# Antibody variants against the RteC protein

The target was the RteC protein from Bacteroidales, or possibly one domain of it. Its binding site spanned several helices and loops, offering both exposed backbone and charged side chains.

Target sequence: MNRYGDTYPLKPHAYKRCWTGAVVELVELIYALHEMKRIDNGEIAMNELAGFFGELFGIRLDARNLYDAYTDIKRRKGDSRTYFLDKLRERLNLRMQRDDEKERERRR

Starting antibody Fv: VH: EVQLVQSGAEVKKPGASVKVSCKASGYSFGSDQIHWVRQAPGQGLEWMGRIFPYTGNTNYAQKFQGRVTMTRDTSISTAYMELSRLRSDDTAVYYCARGNLDYWGQGTLVTVSS VL: QSVLTQPPSVSEAPRQRVTISCSGSSSNIGADDVHWYQQLPGKAPKLLIYYDRFRAAGVSDRFSGSKSGTSASLAISGLQSEDEADYYCAARDLDTSHWVFGGGTKLTVL

The two are predicted to dock like this:
């Protein structure tokens, strides 16, 4: 493994991971992660973080589409501008509720 | 402003092929999926498949597997849907749509008649 | 046949409220979000409601969406003649990664 910024060519994978939702969902998530400052103590640039996630999920994320998607997020009307994050929280809680119900059923 | 502009109406004979184009503007073409959805006259919407323009990865509805090919040209921000071995029940308006189907093209009428 | 079930038509008087139902299964509506589209005669579908309940840009607050279990509902209040259209629900099926649609509901404002 190269130590300092050099990478070896990776073998082609037999499969690729795809983000099968809309890009604005991913951008919402990336902005939230960036605000948490857990990646490189918050020193990673937003464009660099987005580029990493874009390559991971087989979509193009650059400065133009980051700006456009963030603008769309800010313009959202309704009870929440962060609906994808709200859904993430909701879905995880539902998973825990289902796990709790299975636990109670086993104890009967 | 996000726009999807499709090629014009086509009249085809049974057994021919048709290739419909969908030119995207107002966003980064490689950032979101492009779907193809058709609507026969007086009927509902039918999803045909989708392409990821960045990678070219595709997924087709079972009904169209073997007859449909979805491609793109990233240099001109254009997606294509080709349907082969046309028959009269392929007469429909063909739409392209982005992402979670948030923006739609204007539709392309394909008429298949003898 | 459509995968999601909608009533073929609904009608109601001006200024009243109507609901349009959409019934699916645990692999589609029960697993992922529902989106609603308005299609005016001769036009492409237009997004109204996404992710079950959020209104698209420019859509009146007279339109609202909800979901419970494997069923979803679009409500339109203060009905106007301009609301006459076909309405479709859509969702992804998470088992196949395909999109599925309802058969459409024709709304008539009497």
């Amino acid at each position: 493994m190269n130590r300092y910024g050099d990478t070896y060519p990776l073998k082609p994978h037999a499969y690729k991971r795809c983000w099968t939702g809309a890009v604005v969902e991913l951008v919402e998530l990336i902005y939230a992660l960036h605000e948490m400052k857990r990646i490189d103590n918050g020193e990673i640039a937003m464009n660099e973080l987005a580029g990493f996630f874009g390559e991971l999920f087989g979509i193009r994320l650059d400065a133009r589409n980051l700006y456009d998607a963030y603008t769309d997020i800010k313009r959202r009307k309704g009870d929440s501008r962060t609906y994808f994050l709200d859904k993430l929280r909701e879905r995880l809680n539902l998973r825990m509720q289902r796990d709790d119900e299975k636990e109670r059923e086993r104890r009967r | 402003e996000v726009q999807l502009v499709q090629s014009g109406a086509e009249v085809k004979k049974p057994g021919a092929s048709v290739k419909v184009s969908c030119k995207a503007s107002g966003y980064s073409f490689g950032s979101d999926q492009i779907h193809w959805v058709r609507q026969a006259p007086g009927q509902g919407l039918e999803w045909m498949g989708r392409i990821f323009p960045y990678t070219g990865n595709t997924n087709y509805a079972q009904k169209f597997q073997g007859r449909v090919t979805m491609t793109r040209d990233t240099s001109i921000s254009t997606a294509y849907m080709e349907l082969s071995r046309l028959r009269s029940d392929d007469t429909a308006v063909y739409y392209c749509a982005r992402g979670n189907l948030d923006y739609w093209g204007q539709g392309t009428l394909v008429t298949v008649s003898s | 046949q459509s995968v999601l079930t909608q009533p073929p038509s609904v009608s109601e008087a001006p200024r009243q409220r109507v609901t349009i139902s959409c019934s699916g299964s645990s692999s589609n509506i029960g697993a992922d979000d529902v989106h609603w589209y308005q299609q005016l005669p001769g036009k492409a579908p237009k997004l109204l409601i996404y992710y079950d309940r959020f209104r698209a840009a420019g859509v009146s607050d007279r339109f609202s969406g909800s979901k419970s279990g494997t069923s979803a509902s679009l409500a339109i209040s203060g009905l106007q003649s301009e609301d006459e259209a076909d309405y479709y629900c859509a969702a992804r099926d998470l088992d196949t990664s395909h999109w599925v649609f309802g058969g459409g509901t024709k709304l008539t404002v009497l």

Residues were numbered sequentially along each chain, without an antibody numbering scheme. All structures and binding changes were computed, not measured. The starting design served as the first lead.

## 1. Heavy-chain Q33H

Heavy-chain Q33, in CDR-H1, hydrogen-bonded to the backbone of target T20 and G21 and rested against T20. Histidine was computed to be unfavorable. No reliable pose emerged, but a rigid ring may have been unable to place its polar atoms where glutamine's flexible amide did.

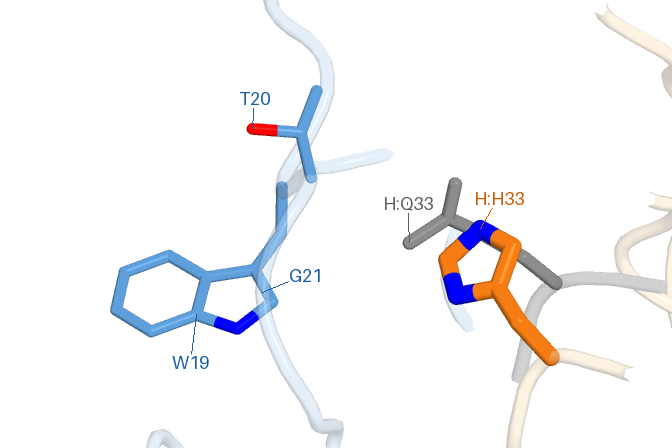
Heavy-chain Q33H, with the old side chain in gray, the new one in orange, and target W19, T20 and G21 in blue. Each close-up shows one of several predicted models, with close polar atoms joined by dashes; the text counts only contacts that most of the models share.

## 2. Heavy-chain G30W + N100R

Heavy-chain G30, in CDR-H1, shared a backbone-to-backbone hydrogen bond with target R60, while N100, in CDR-H3, touched target A22 and hydrogen-bonded to E25. The predicted effect was negative. The variant could not be placed with confidence; either bulky replacement might have crowded the interface.

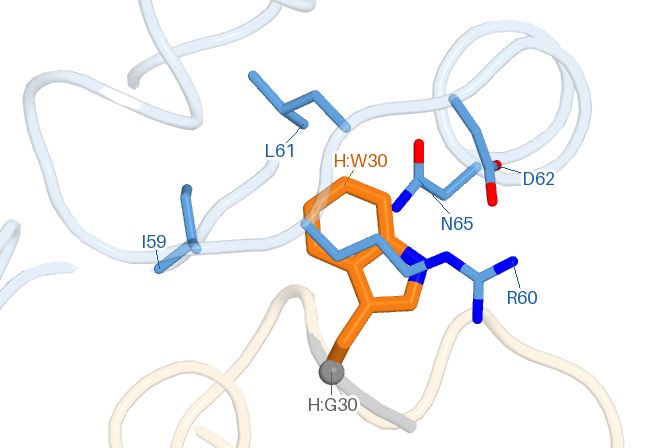
Heavy-chain G30W, overlaid on the earlier pose, near target I59, R60, D62 and N65.

## 3. Light-chain Y50K

Light-chain Y50, a framework residue, lay against target Y83. The mutation to lysine was computed to be unfavorable. Its contacts remained uncertain, though exchanging an aromatic ring for a positive charge plausibly suited this basic region of the target poorly.

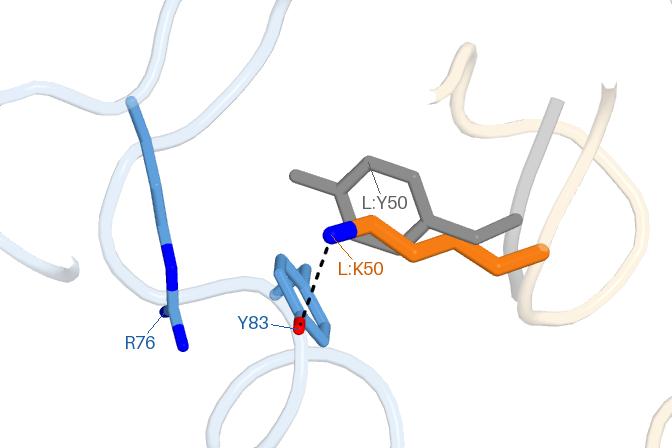
Light-chain Y50K beside target R76 and Y83.

## 4. Light-chain D32E + F54N

Light-chain D32, in CDR-L1, grazed target R91, and F54, in CDR-L2, leaned on target Y83. Together the mutations were computed to be favorable, and this variant became the current lead.

Light-chain E32 formed a salt bridge with target K87, although it also approached the negatively charged E25. Light-chain N54 hydrogen-bonded to the backbone of target K77. The pose shifted too: heavy-chain Q33 and R50 gained hydrogen bonds to the backbone of target W19 and T20, respectively, and heavy-chain N57 met target C18. Heavy-chain Q33 lost its contacts with target T20, and heavy-chain S28 left target N65. The benefit may have come from this resettling, and neither mutation could be credited alone.

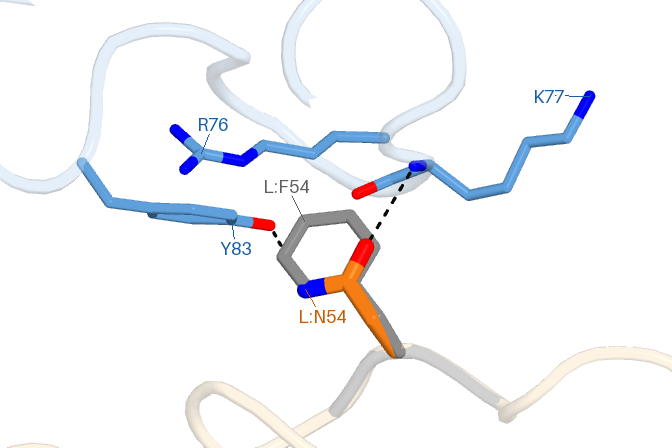
Light-chain F54N near target R76, K77 and Y83, with the earlier binder overlaid on the variant's pose.

## 5. Heavy-chain Y27H + F52M

The backbone of heavy-chain Y27, in CDR-H1, hydrogen-bonded to target Y4, and F52, in CDR-H2, covered target C18, W19 and T20. The pair had a negative predicted effect.

Heavy-chain H27 touched target R64, while M52 reached only target C18. Heavy-chain G30, Q33 and R50 lost their hydrogen bonds to the backbone of target R60, W19 and T20. The flat phenyl ring may have supported this network, although the mutation at position 27 could also have disturbed it.

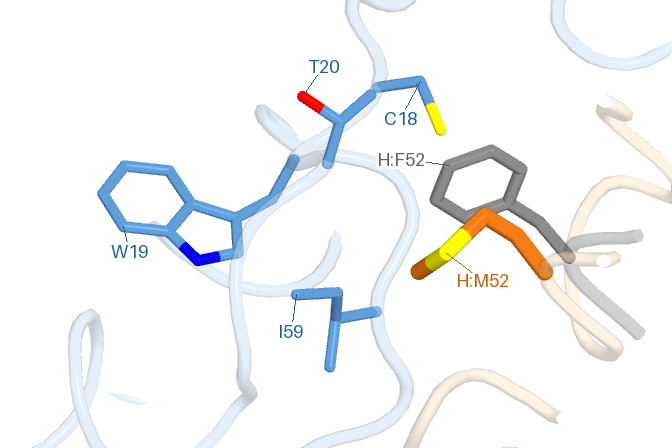
Heavy-chain F52M with target C18, W19, T20 and I59.

## 6. Light-chain Y51F

In the current lead, light-chain Y51 of CDR-L2 nestled against target V24, R76 and Y83. Removing its hydroxyl was computed to be strongly unfavorable, and no dependable pose resulted. The hydroxyl may have suited these partly polar surroundings, but the lead's packing contacts did not explain so large a loss.

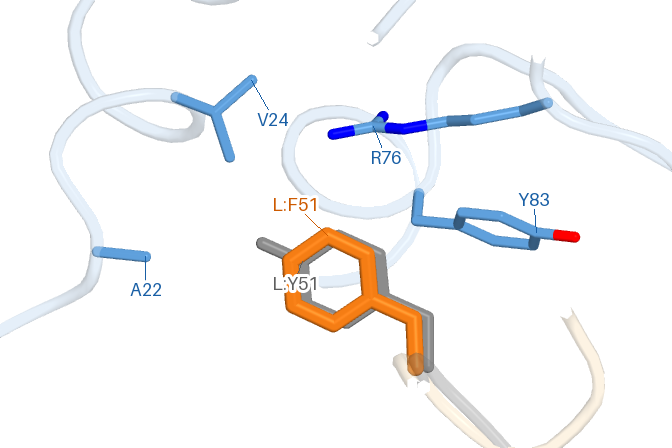
Light-chain Y51F, superimposed on the earlier pose, among target A22, V24, R76 and Y83.

## 7. Heavy-chain F52T + light-chain Y51E

Heavy-chain F52 lay across target C18, W19 and T20, and light-chain Y51 contacted target V24, R76 and Y83. The predicted effect of replacing both was strongly negative. The binding geometry was unresolved. Two smaller, polar side chains probably left too little packing surface, though their individual costs could not be separated.

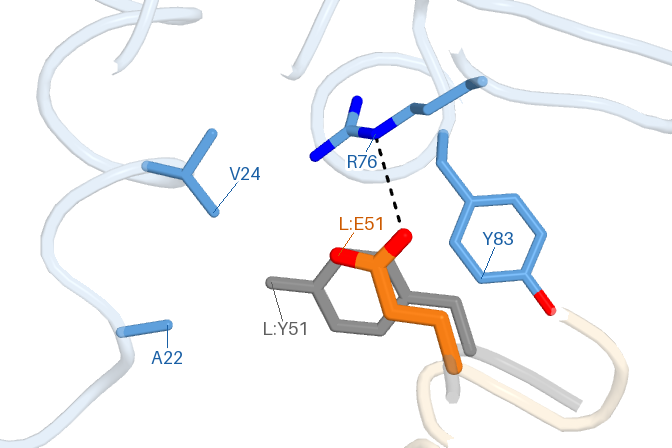
Light-chain Y51E with target A22, V24, R76 and Y83.

## 8. Heavy-chain S28L + Y54L

Heavy-chain S28, in CDR-H1, hydrogen-bonded to target D6. Heavy-chain Y54, in CDR-H2, hydrogen-bonded to target E55 and fitted against Y8, P9, E55, G58, I59 and R60. This variant was computed to be highly unfavorable and yielded no trustworthy pose. Leucine could supply neither side-chain hydrogen bond, which likely contributed.

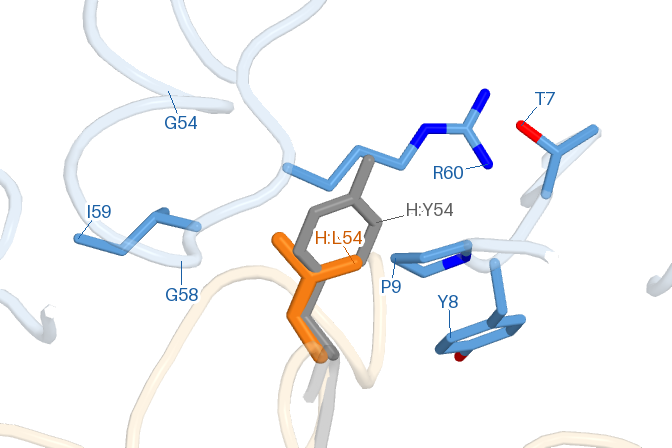
Heavy-chain Y54L, overlaid on the earlier pose, near target Y8, P9, G58, I59 and R60.

## 9. Heavy-chain T55V

Heavy-chain T55, in CDR-H2, touched target G58. Valine had a positive predicted effect and joined light-chain D32E + F54N in the current lead.

V55 kept the contact with target G58 and added one with K16. Valine has nearly the shape of threonine, with a methyl in place of the hydroxyl, so it probably offered a better surface for the hydrocarbon portion of that lysine.

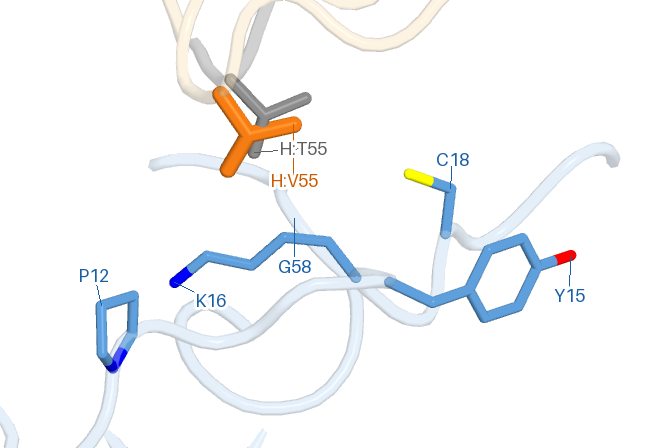
Heavy-chain T55V among target Y15, K16, C18 and G58.

## 10. Heavy-chain R50Y

Heavy-chain R50, in CDR-H2, rested on target T20 and hydrogen-bonded to its backbone. Tyrosine was computed to be strongly unfavorable. With the pose in doubt, the reason was tentative: a stiff ring probably could not reproduce arginine's long reach to a backbone carbonyl.

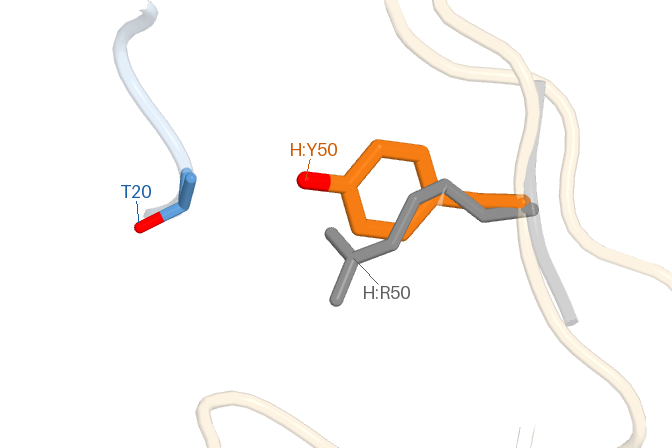
Heavy-chain R50Y next to target T20.

## 11. Heavy-chain Y54K

Heavy-chain Y54 hydrogen-bonded to target E55 and lay along E55, G58, I59 and R60. For lysine, the predicted effect was large and negative, and no convincing pose was found. Although lysine could in principle pair with the glutamate, charge apparently did not substitute for a broad ring and a well-positioned hydroxyl.

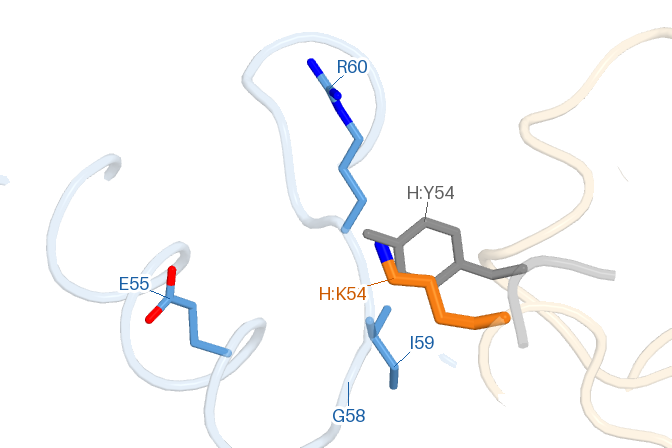
Heavy-chain Y54K with target E55, G58, I59 and R60.

## 12. Light-chain L94G

Light-chain L94, in CDR-L3, made only glancing contact with target R91. Glycine was computed to be unfavorable.

G94 had no consistent contact with the target. Elsewhere, the backbone of light-chain A31 gained a hydrogen bond to target R91, light-chain E32 regained a salt bridge to target K87, and light-chain D33 no longer sat close to target E25. These seemingly helpful changes did not explain the result; glycine may have made the loop too flexible.

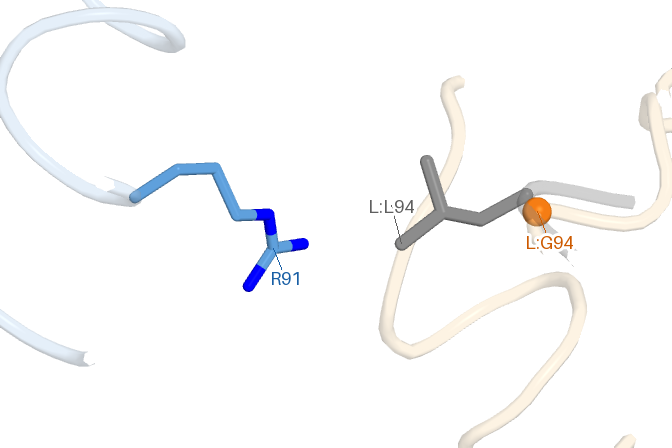
Light-chain L94G near target R91.

## 13. Heavy-chain G30L

Heavy-chain G30 met target R60 through a hydrogen bond between their backbones. The predicted effect of leucine was roughly neutral, so the current lead kept glycine. L30 preserved the bond and added packing against R60, suggesting that the backbone mattered more here than the extra side-chain surface.

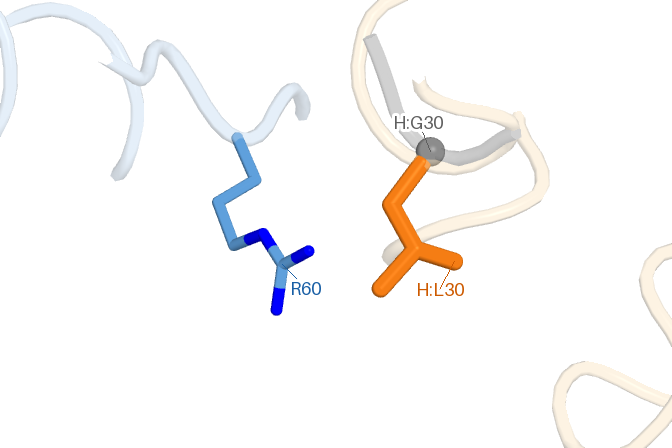
Heavy-chain G30L beside target R60.

## 14. Heavy-chain Y54L

Heavy-chain Y54, which hydrogen-bonded to target E55 and also contacted G58, I59 and R60, was now changed to leucine on its own. The mutation was computed to be strongly unfavorable.

L54 still touched target G58, I59 and R60 but lost both the packing and the hydrogen bond with E55. Salt bridges from light-chain E32 to target K87 and from light-chain R92 to target E25 did not compensate. Hydrophobic contact alone therefore seemed insufficient, pointing to tyrosine's reach to E55.

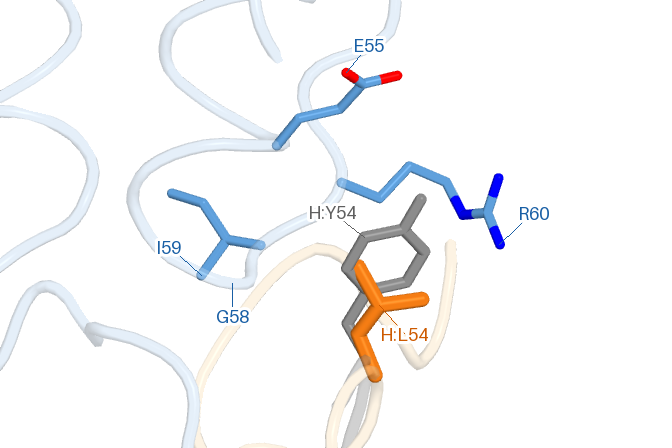
Heavy-chain Y54L alongside target E55, G58, I59 and R60.

## 15. Heavy-chain N57Q

Heavy-chain N57, in CDR-H2, hydrogen-bonded to the backbone of target K16 and touched C18. Glutamine was computed to be about neutral and was not carried forward. Q57 kept both interactions and added packing against K16, so either length of amide appeared to serve.

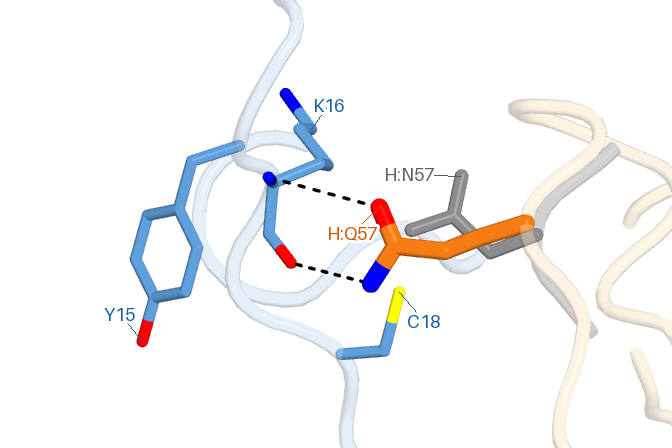
Heavy-chain N57Q with target Y15, K16 and C18.

## 16. Heavy-chain V55P

Heavy-chain V55 sat against target K16 and G58. With proline, the predicted effect was negative. P55 touched the same residues, so the contacts offered no explanation. Proline's constrained backbone and missing amide hydrogen may have strained the CDR-H2 turn.

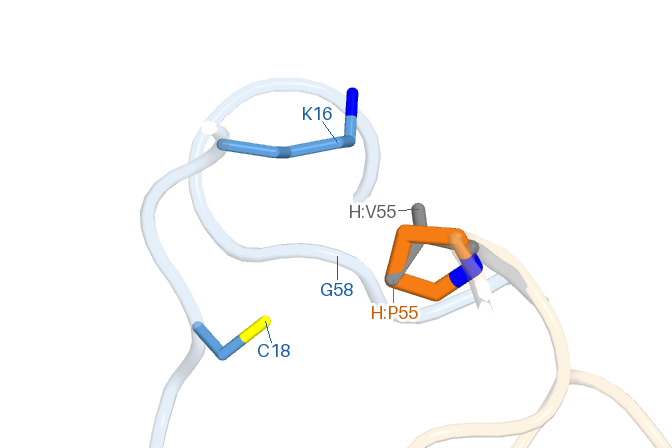
Heavy-chain V55P near target K16, C18 and G58.

## 17. Light-chain G30S

Light-chain G30, in CDR-L1, only brushed target K87. Serine had essentially no predicted effect, and the current lead stayed unchanged. S30 made the same marginal contact, as might be expected of a small residue at the rim of the interface.

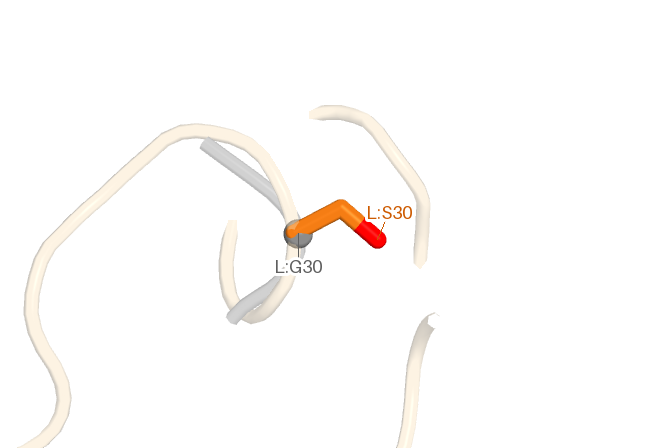
Light-chain G30S, with no target residue near enough to be drawn.

## 18. Heavy-chain F52I + N57T

Heavy-chain F52 spanned target C18, W19 and T20, while heavy-chain N57 touched target C18 and hydrogen-bonded to the K16 backbone. The combination was computed to be highly unfavorable.

Both new residues contacted only target C18. Heavy-chain Q33 lost its bond to target W19, heavy-chain R50 its packing against target T20, and light-chain R92 its packing against target G21. A backbone hydrogen bond from heavy-chain G26 to target Y4 and a salt bridge from light-chain E32 to target K87 appeared. The compact, branched replacements probably loosened the fit along the target loop, though neither was tested alone.

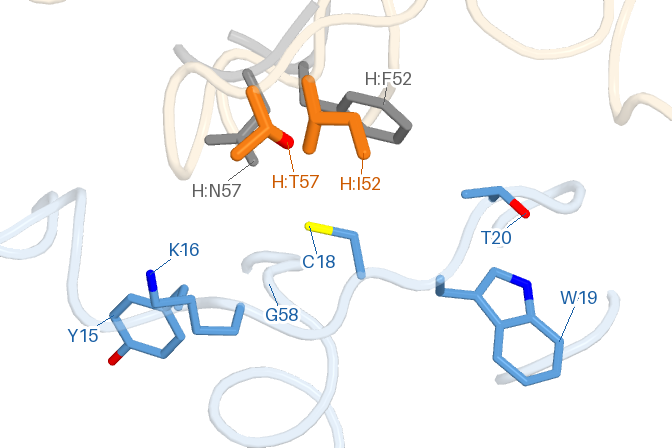
Heavy-chain F52I + N57T with target K16, C18, W19 and T20.

## The final design

Variant 9 was the best overall, combining heavy-chain T55V with light-chain D32E + F54N. It was computed to be far more favorable than the starting design, and its interface was predicted with moderate confidence.

Final sequences: VH: EVQLVQSGAEVKKPGASVKVSCKASGYSFGSDQIHWVRQAPGQGLEWMGRIFPYVGNTNYAQKFQGRVTMTRDTSISTAYMELSRLRSDDTAVYYCARGNLDYWGQGTLVTVSS VL: QSVLTQPPSVSEAPRQRVTISCSGSSSNIGAEDVHWYQQLPGKAPKLLIYYDRNRAAGVSDRFSGSKSGTSASLAISGLQSEDEADYYCAARDLDTSHWVFGGGTKLTVL

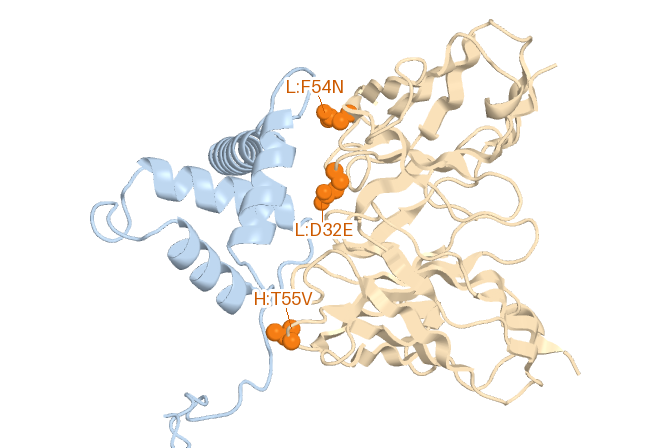
The whole final complex, with the target in pale blue, the binder in pale orange, and side chains that differ from the start as orange spheres.

## What the predictions favored

The predictions favored a binder that followed the target loop from K16 to G21 and hydrogen-bonded to its backbone. This called for glutamine at heavy-chain 33, arginine at heavy-chain 50 and an amide of either length at heavy-chain 57, with light-chain R92 also bonding to the loop. Phenylalanine at heavy-chain 52 supplied broad packing, although it was only ever replaced alongside another mutation.

Nearby, they favored tyrosine at heavy-chain 54, with its ring along target G58 to R60 and its hydroxyl at E55, and a small hydrophobic valine at heavy-chain 55. Heavy-chain 30 bonded through its backbone and accepted glycine or leucine.

On the light chain, tyrosine was preferred at position 50 and especially at 51. Light-chain E32 + N54 were favored as a pair, with N54 bonding to the backbone of target K77. The salt bridge from E32 came and went, and the final model left E32 near the like-charged target E25.

The predictions argued against replacing these interface aromatics, even with a promising charge, and against proline at heavy-chain 55 or glycine at light-chain 94. They favored keeping the ring packing and the hydrogen bonds to the target loop and E55 over gaining salt bridges elsewhere.